# Mutating a minibinder against a streptococcal XRE regulator

The target was an XRE family transcriptional regulator from Streptococcus, or possibly one domain of it. The binding site was a mostly helical surface that included a short loop.

Target sequence: MTKTAPNRIKALRKEAGLTQQALADHLGLNRQAISSWERGVNSLRVDHAEKVGQFFRVSAGYVLGLTMDKTDHGLRKR

Starting binder, 86 residues: MKKIEDMSIRELVRAFDDAEAEYFDALDEIARNDSPALRERAERLYERQARLAKALAADPRFSREAPFVYPVVMRFLAEYERRKRQ

Predicted starting complex, target first:
Amino acid sequence: MTKTAPNRIKALRKEAGLTQQALADHLGLNRQAISSWERGVNSLRVDHAEKVGQFFRVSAGYVLGLTMDKTDHGLRKR
Amino acid sequence: MKKIEDMSIRELVRAFDDAEAEYFDALDEIARNDSPALRERAERLYERQARLAKALAADPRFSREAPFVYPVVMRFLAEYERRKRQ
């Protein structure tokens, strides 16, 4: 049984070779916020998903696990 | 299983990050249900994090290959050494 995968922060961070603290420093957040989102302890809100997306150059929807499209262009198509 | 001296910079960064996360997880558990075993585990993780940080700092390529992580590790080492003097 697979637990819900609420977001892609850990995958994006690890792919970039960053520690939790390094990511937190660049986002102006504390490490605990990053840890809590990665562990599923706290919900990732849209405003923070946008900050994370801006840093990794992907859409907030991709960060939230709501789309497989790394860009906002998926919302423009019907 | 892999010895620290045999790790690449990327492997060391990953291990440092893992040790830090586990260390803070242990501190959270201590806050909820303190025990000598949890305190000993936290200490081992902290010392492992320090050994990994020292290995990274000793590699002259570290700052160039992981520029976003370098200041984090150097700040950790400064704090680690400061605590040792107490």

The starting binder met the site through its first and third helices and a loop. Each step mutated the best design so far, called the working design, and was compared with it. All structures and outcomes were computed, and none came from an assay.

## 1. R10W+D17I+D28Y

R10W+D17I+D28Y appeared to compromise predicted binding severely, and no reliable pose emerged. Binder Asp17 had formed salt bridges with target Arg13 and Lys14, touched Thr19 and hydrogen-bonded to the Gln20 backbone. Isoleucine cannot make those polar bonds, a plausible cause. However, the binder also gave up Arg10, which had bonded to the target backbone, and Asp28, which had no steady contact.

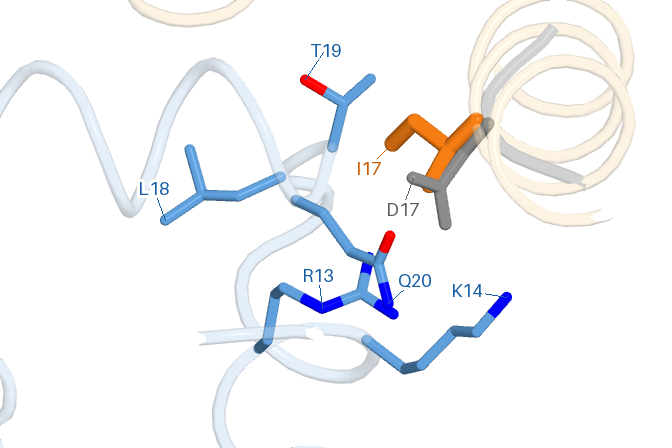
D17I laid onto the earlier pose near target Arg13, Lys14 and Gln20, with the old side chain gray, the new one orange and target residues blue. These views use one predicted model apiece and draw its polar contacts as dashes; only those that persist from model to model count as bonds in the text.

## 2. R14M

R14M was predicted to make the binder more potent. Binder Arg14 had placed a positive charge beside target Lys14, whereas methionine packed against Lys14, Gly17 and Leu18. Trading repulsion for nonpolar contact probably outweighed the loss of binder Asp17's salt bridge to Lys14. The mutation was carried forward.

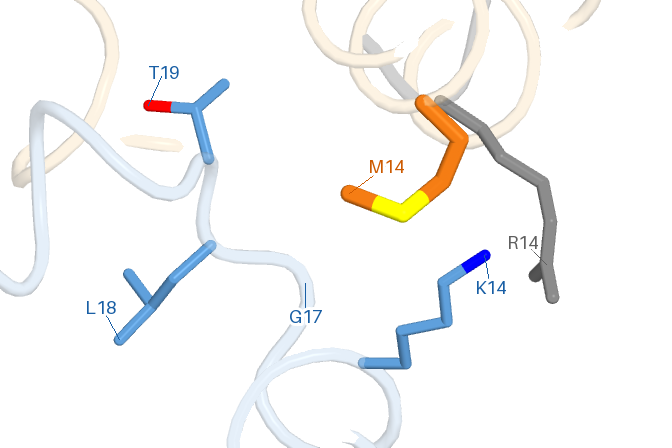
R14M beside target Lys14, Gly17 and Leu18.

## 3. R39E

For R39E, the computed change in binding was negligible. Binder position 39, in the second helix, made no steady target contact with either charge. Arginine was retained.

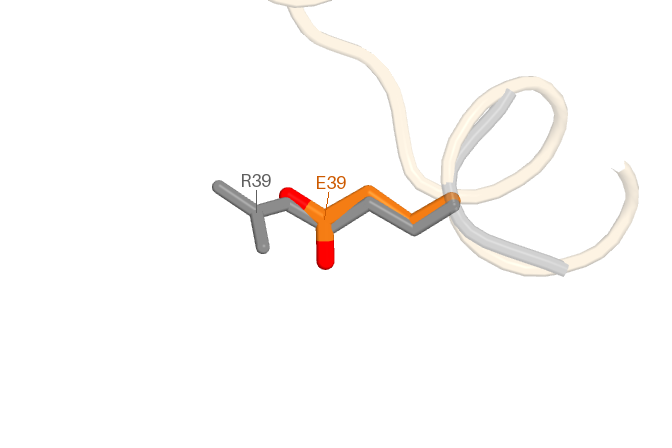
R39E, with no target residue close enough to draw.

## 4. A21T+F24Y+V69L

The A21T+F24Y+V69L variant was predicted to bind far more weakly than the working design. Binder Ala21 had grazed target Gln20 and Arg31, Phe24 had rested on Arg31, and Val69 on Leu18 and Thr19. All three replacements were larger, so crowding was possible, but without a dependable pose the cause remained open.

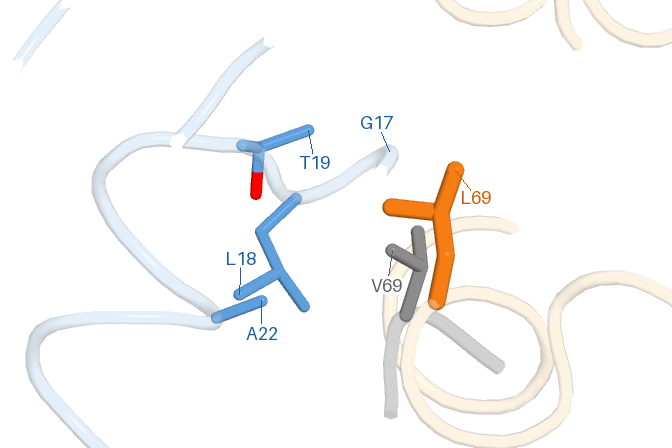
V69L near target Gly17, Leu18, Thr19 and Ala22.

## 5. F24W+V69N+R75K

With F24W+V69N+R75K, the binder was expected to roughly match the working design. Binder Trp24 still lay against target Arg31, while Asn69 kept the Leu18 contact and added hydrogen bonds to the Gly17 and Thr19 backbone. Binder Lys75 lost arginine's salt bridge to target Asp25. Gains and losses may have cancelled, and none of the mutations was kept.

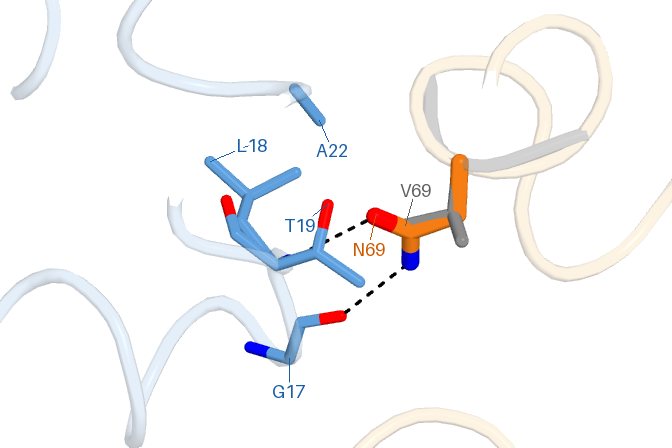
V69N near target Gly17, Leu18 and Thr19.

## 6. R10K+D17N+V69A

In the R10K+D17N+V69A variant, modelled recognition of the target was much poorer, with no credible pose. Binder Asn17 lacked the charge that had paired with target Arg13, and Ala69 offered less surface for Leu18 and Thr19. Lys10 replaced an arginine that had bonded to the target Lys14 backbone. Any of these could have contributed.

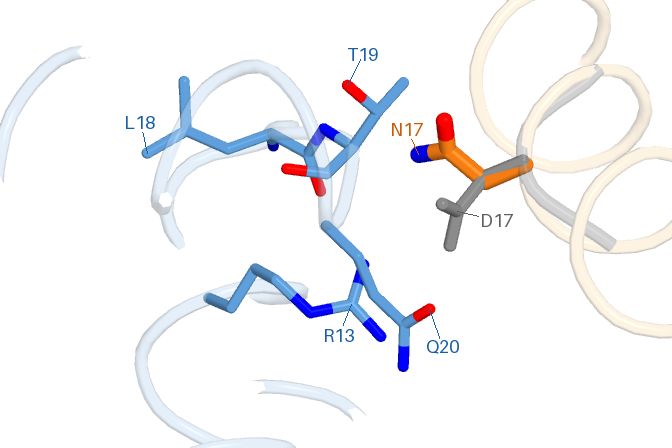
D17N laid onto the earlier pose near target Arg13, Thr19 and Gln20.

## 7. D25L

D25L appeared to boost predicted binding. Binder Asp25, in the first helix, had made no steady contact, but leucine packed against target Arg39. The hydrocarbon portion of an arginine side chain can support nonpolar packing, which probably explained the gain. Leu25 joined the working design.

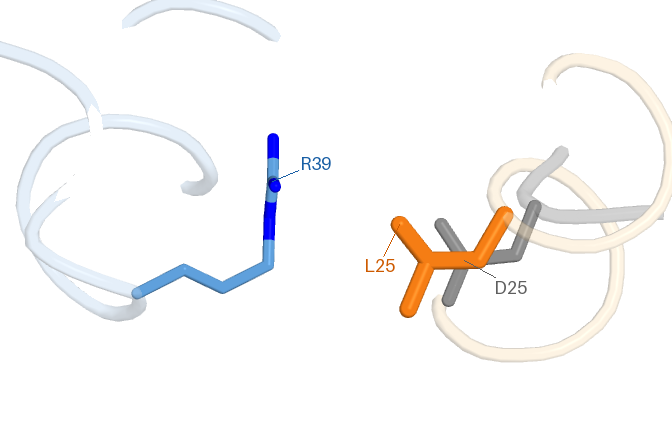
D25L beside target Arg39.

## 8. D18N+F24V+F68Y

D18N+F24V+F68Y was predicted to leave the binder far less potent. Binder Asn18 lost aspartate's salt bridge to target Lys14, and Val24 only grazed Arg31 and Gln32. The pose shifted, and binder Leu25 came away from target Arg39. Binder Tyr68 preserved the contacts with target Leu18, His26 and Phe55, so the first two mutations seemed likelier causes.

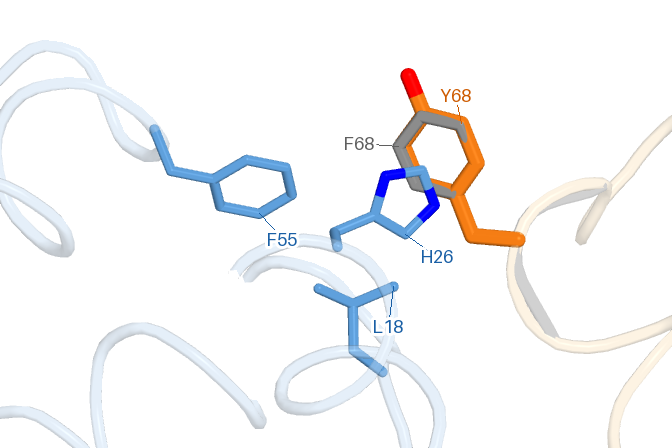
F68Y beside target Leu18, His26 and Phe55.

## 9. F24H

For F24H, essentially no change in binding was computed. Histidine lay against target Arg31 as phenylalanine had, and binder Glu20 also gained contact with Arg31. Together with the tryptophan of step 5, this suggested that different flat rings could serve here. The working design kept Phe24.

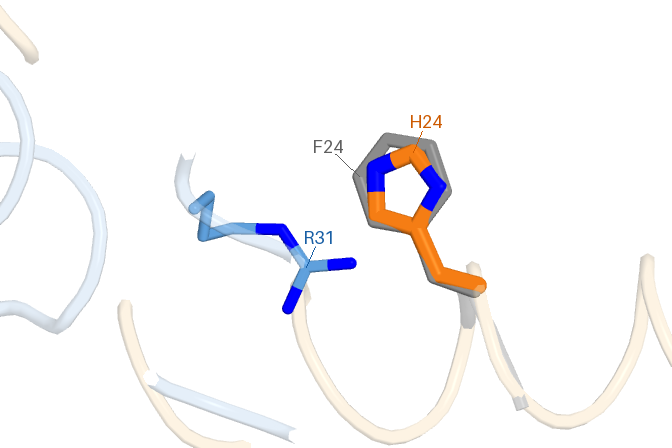
F24H beside target Arg31.

## 10. M14K+E20Q+F24I

Predicted binding of M14K+E20Q+F24I was far weaker than that of the working design, and no trustworthy pose was found. Binder Lys14 restored a positive charge where methionine had packed on target Lys14, and Ile24 removed the ring facing Arg31. Both were plausible liabilities, but neither could be separated from the change at binder Glu20, which had only brushed target Gln21 and Arg31.

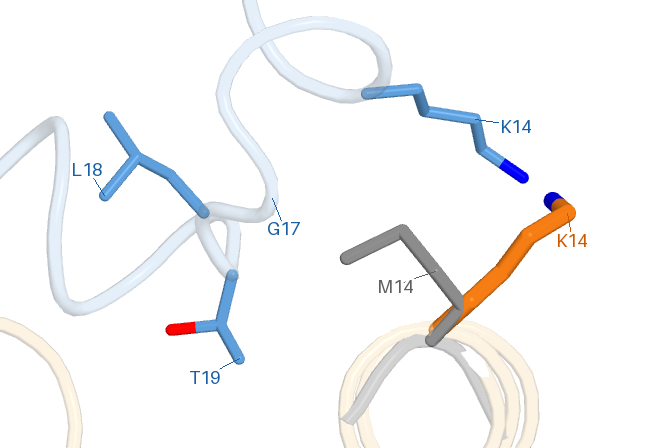
M14K laid onto the earlier pose near target Lys14, Gly17 and Leu18.

## 11. R41K

With R41K, the binder was expected to perform about as well as the working design. Neither side chain at this second-helix position engaged the target steadily, and the mutation was dropped.

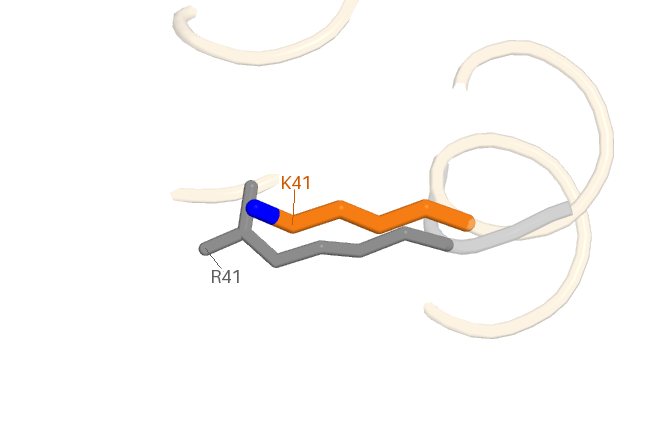
R41K, with no target residue near enough to show.

## 12. M14I+L25E+F68L

In the M14I+L25E+F68L variant, modelled recognition was poorer. Binder Ile14 barely reached target Lys14 and lost Gly17 and Leu18, while Glu25 only skimmed target Arg39 despite its opposite charge. Binder Leu68 retained phenylalanine's three partners. Reduced packing at binder positions 14 and 25 was a likely, though unisolated, explanation.

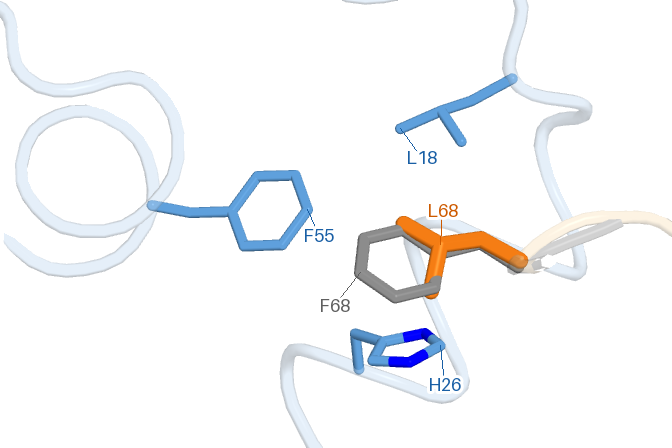
F68L beside target Leu18, His26 and Phe55.

## 13. F68Y

F68Y alone appeared neutral for predicted binding and was not adopted. In the binder's loop, tyrosine contacted target Leu18, His26 and Phe55 just as phenylalanine had. This tolerance pointed further toward D18N, F24V or both as the source of the loss in step 8.

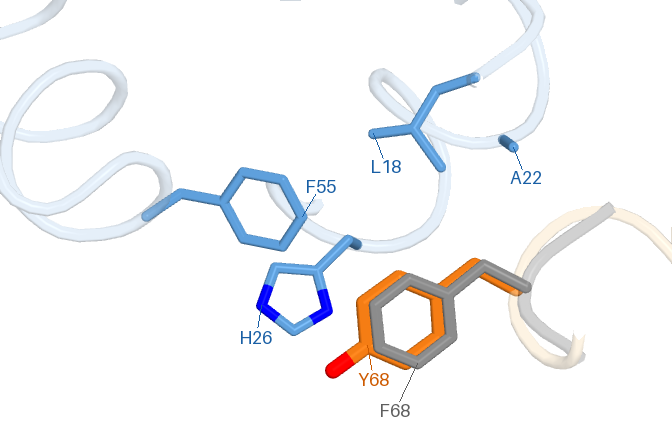
F68Y near target Leu18, Ala22, His26 and Phe55.

## 14. F68H

F68H was predicted to make the binder less potent. Histidine kept target Leu18 and His26 and gained a hydrogen bond to His26, but it lost Phe55. The smaller, more polar ring probably covered this largely hydrophobic patch less well, and the new bond did not compensate.

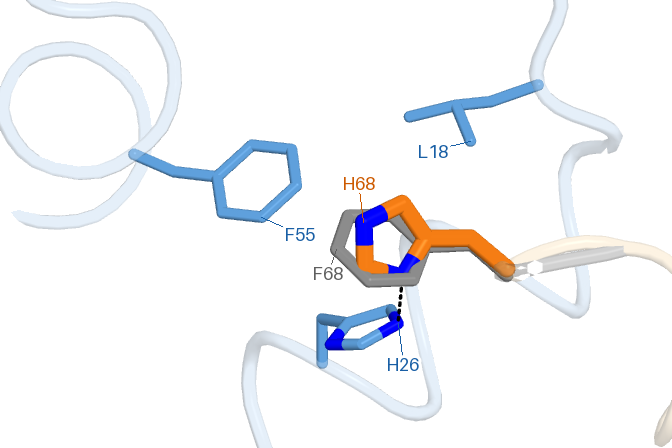
F68H near target Leu18, His26 and Phe55.

## 15. L25F+F68K+V69I

For L25F+F68K+V69I, the computed change was a large decrease in binding, and the pose was unresolved. Binder Lys68 put a charge where a ring had met target Leu18 and Phe55, which was probably unfavorable. Added bulk at binder position 25, facing target Arg39, or position 69, facing Leu18 and Thr19, may also have mattered.

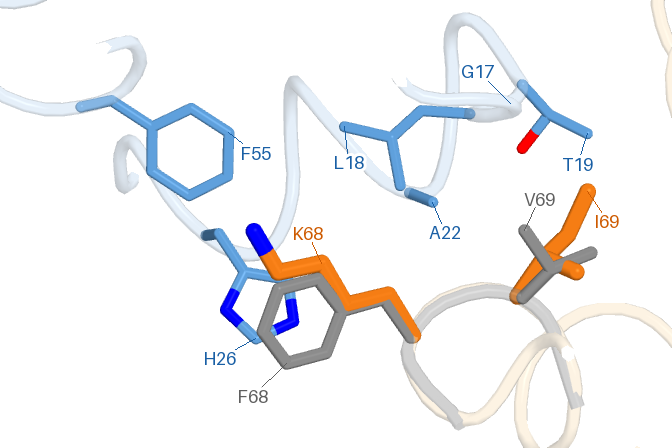
F68K and V69I laid onto the earlier pose near target Leu18, Thr19, His26 and Phe55.

## 16. R75H

The R75H variant was predicted to bind more weakly than the working design. Binder Arg75, in the third helix, had formed a salt bridge with target Asp25, whereas the shorter, mostly uncharged histidine made no steady contact. Lysine had lost the same bridge in step 5 without a net penalty, perhaps because it kept the charge or because its companion mutations compensated.

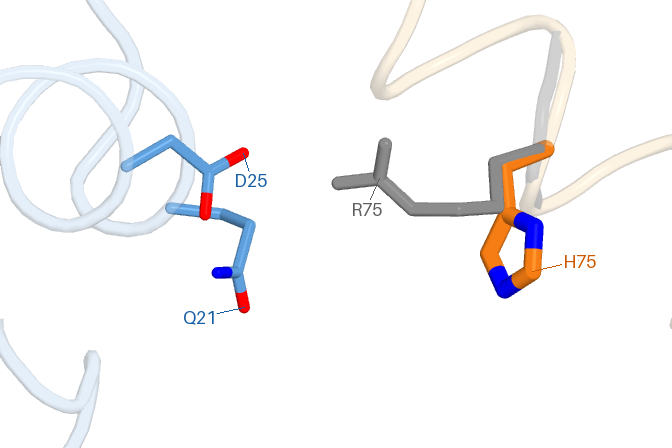
R75H near target Gln21 and Asp25.

## 17. R10Y+A21E+F24H

With R10Y+A21E+F24H, the binder was expected to outperform the working design. Binder Tyr10 kept the hydrogen bond to the target Lys14 backbone, lost the one to Glu15 and packed on Gly17. Where alanine had barely made contact, binder Glu21 formed a salt bridge with target Arg31 and hydrogen bonds to Gln20 and Ser35, although it sat near the like charge of Glu38.

Binder His24 and Glu20 both lay against target Arg31, while Met14 lost Leu18. Since F24H alone had been neutral, the gain probably involved Tyr10, Glu21 or both. All three mutations were carried forward.

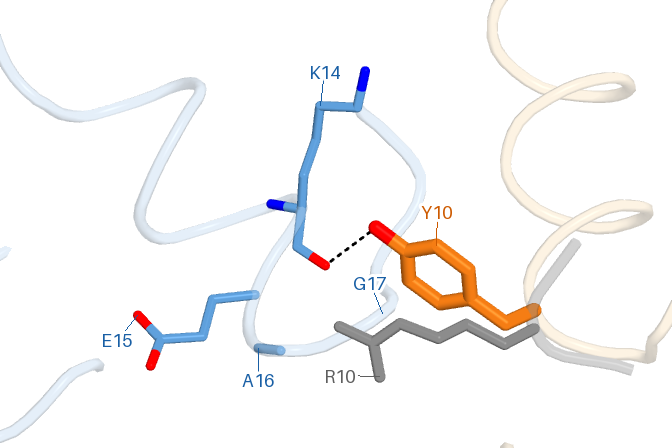
R10Y near target Lys14, Glu15 and Gly17.

## 18. D17E

In the D17E variant, modelled recognition was much poorer. Glutamate kept the salt bridge to target Arg13 and the bond to the Gln20 backbone. However, binder Glu21 lost its hydrogen bonds to target Gln20 and Ser35, and binder Glu20 left Arg31. The extra methylene may have displaced the first helix enough to disrupt these neighbors. Asp17 was retained.

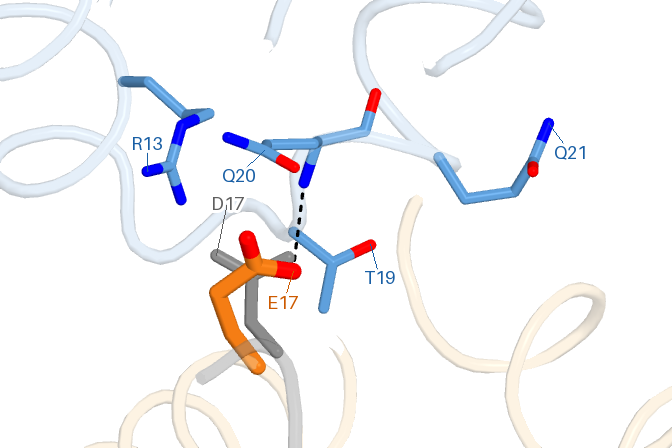
D17E beside target Arg13, Thr19 and Gln20.

## The resulting design and the target's preferences

The best design came from step 17 and differed from the start by R10Y+R14M+A21E+F24H+D25L. It had a confidently modelled interface and was predicted to bind far better than the starting binder.

Final sequence: MKKIEDMSIYELVMAFDDAEEEYHLALDEIARNDSPALRERAERLYERQARLAKALAADPRFSREAPFVYPVVMRFLAEYERRKRQ

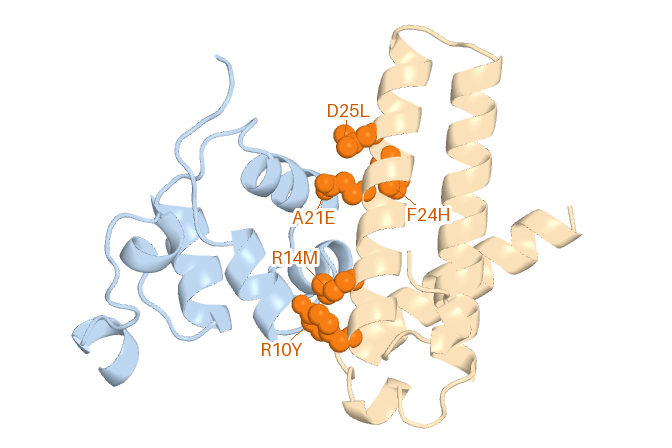
The final complex, with the target pale blue, the binder pale orange and side chains that differ from the start as orange spheres.

Along the binder's first helix, the predictions favored aspartate at 17 facing target Arg13 and Gln20, methionine at 14 against Lys14, and leucine at 25 against Arg39. Around target Arg31, they favored a ring at binder position 24 and glutamate at 21, the latter supported only in combination with Tyr10 and His24.

Further along the binder, they favored phenylalanine or tyrosine at 68 on target Leu18, His26 and Phe55, and arginine at 75 opposite target Asp25. Binder Val69 and Val72 completed the packing over target Leu18, Thr19, Gln21 and Ala22, although Val72 was never varied.

The predictions argued against lengthening binder Asp17, placing a positive charge beside target Lys14, and using histidine at binder position 68 or 75. Removing the charge at binder position 17 or the ring at 24 also accompanied large predicted losses, though only alongside other mutations.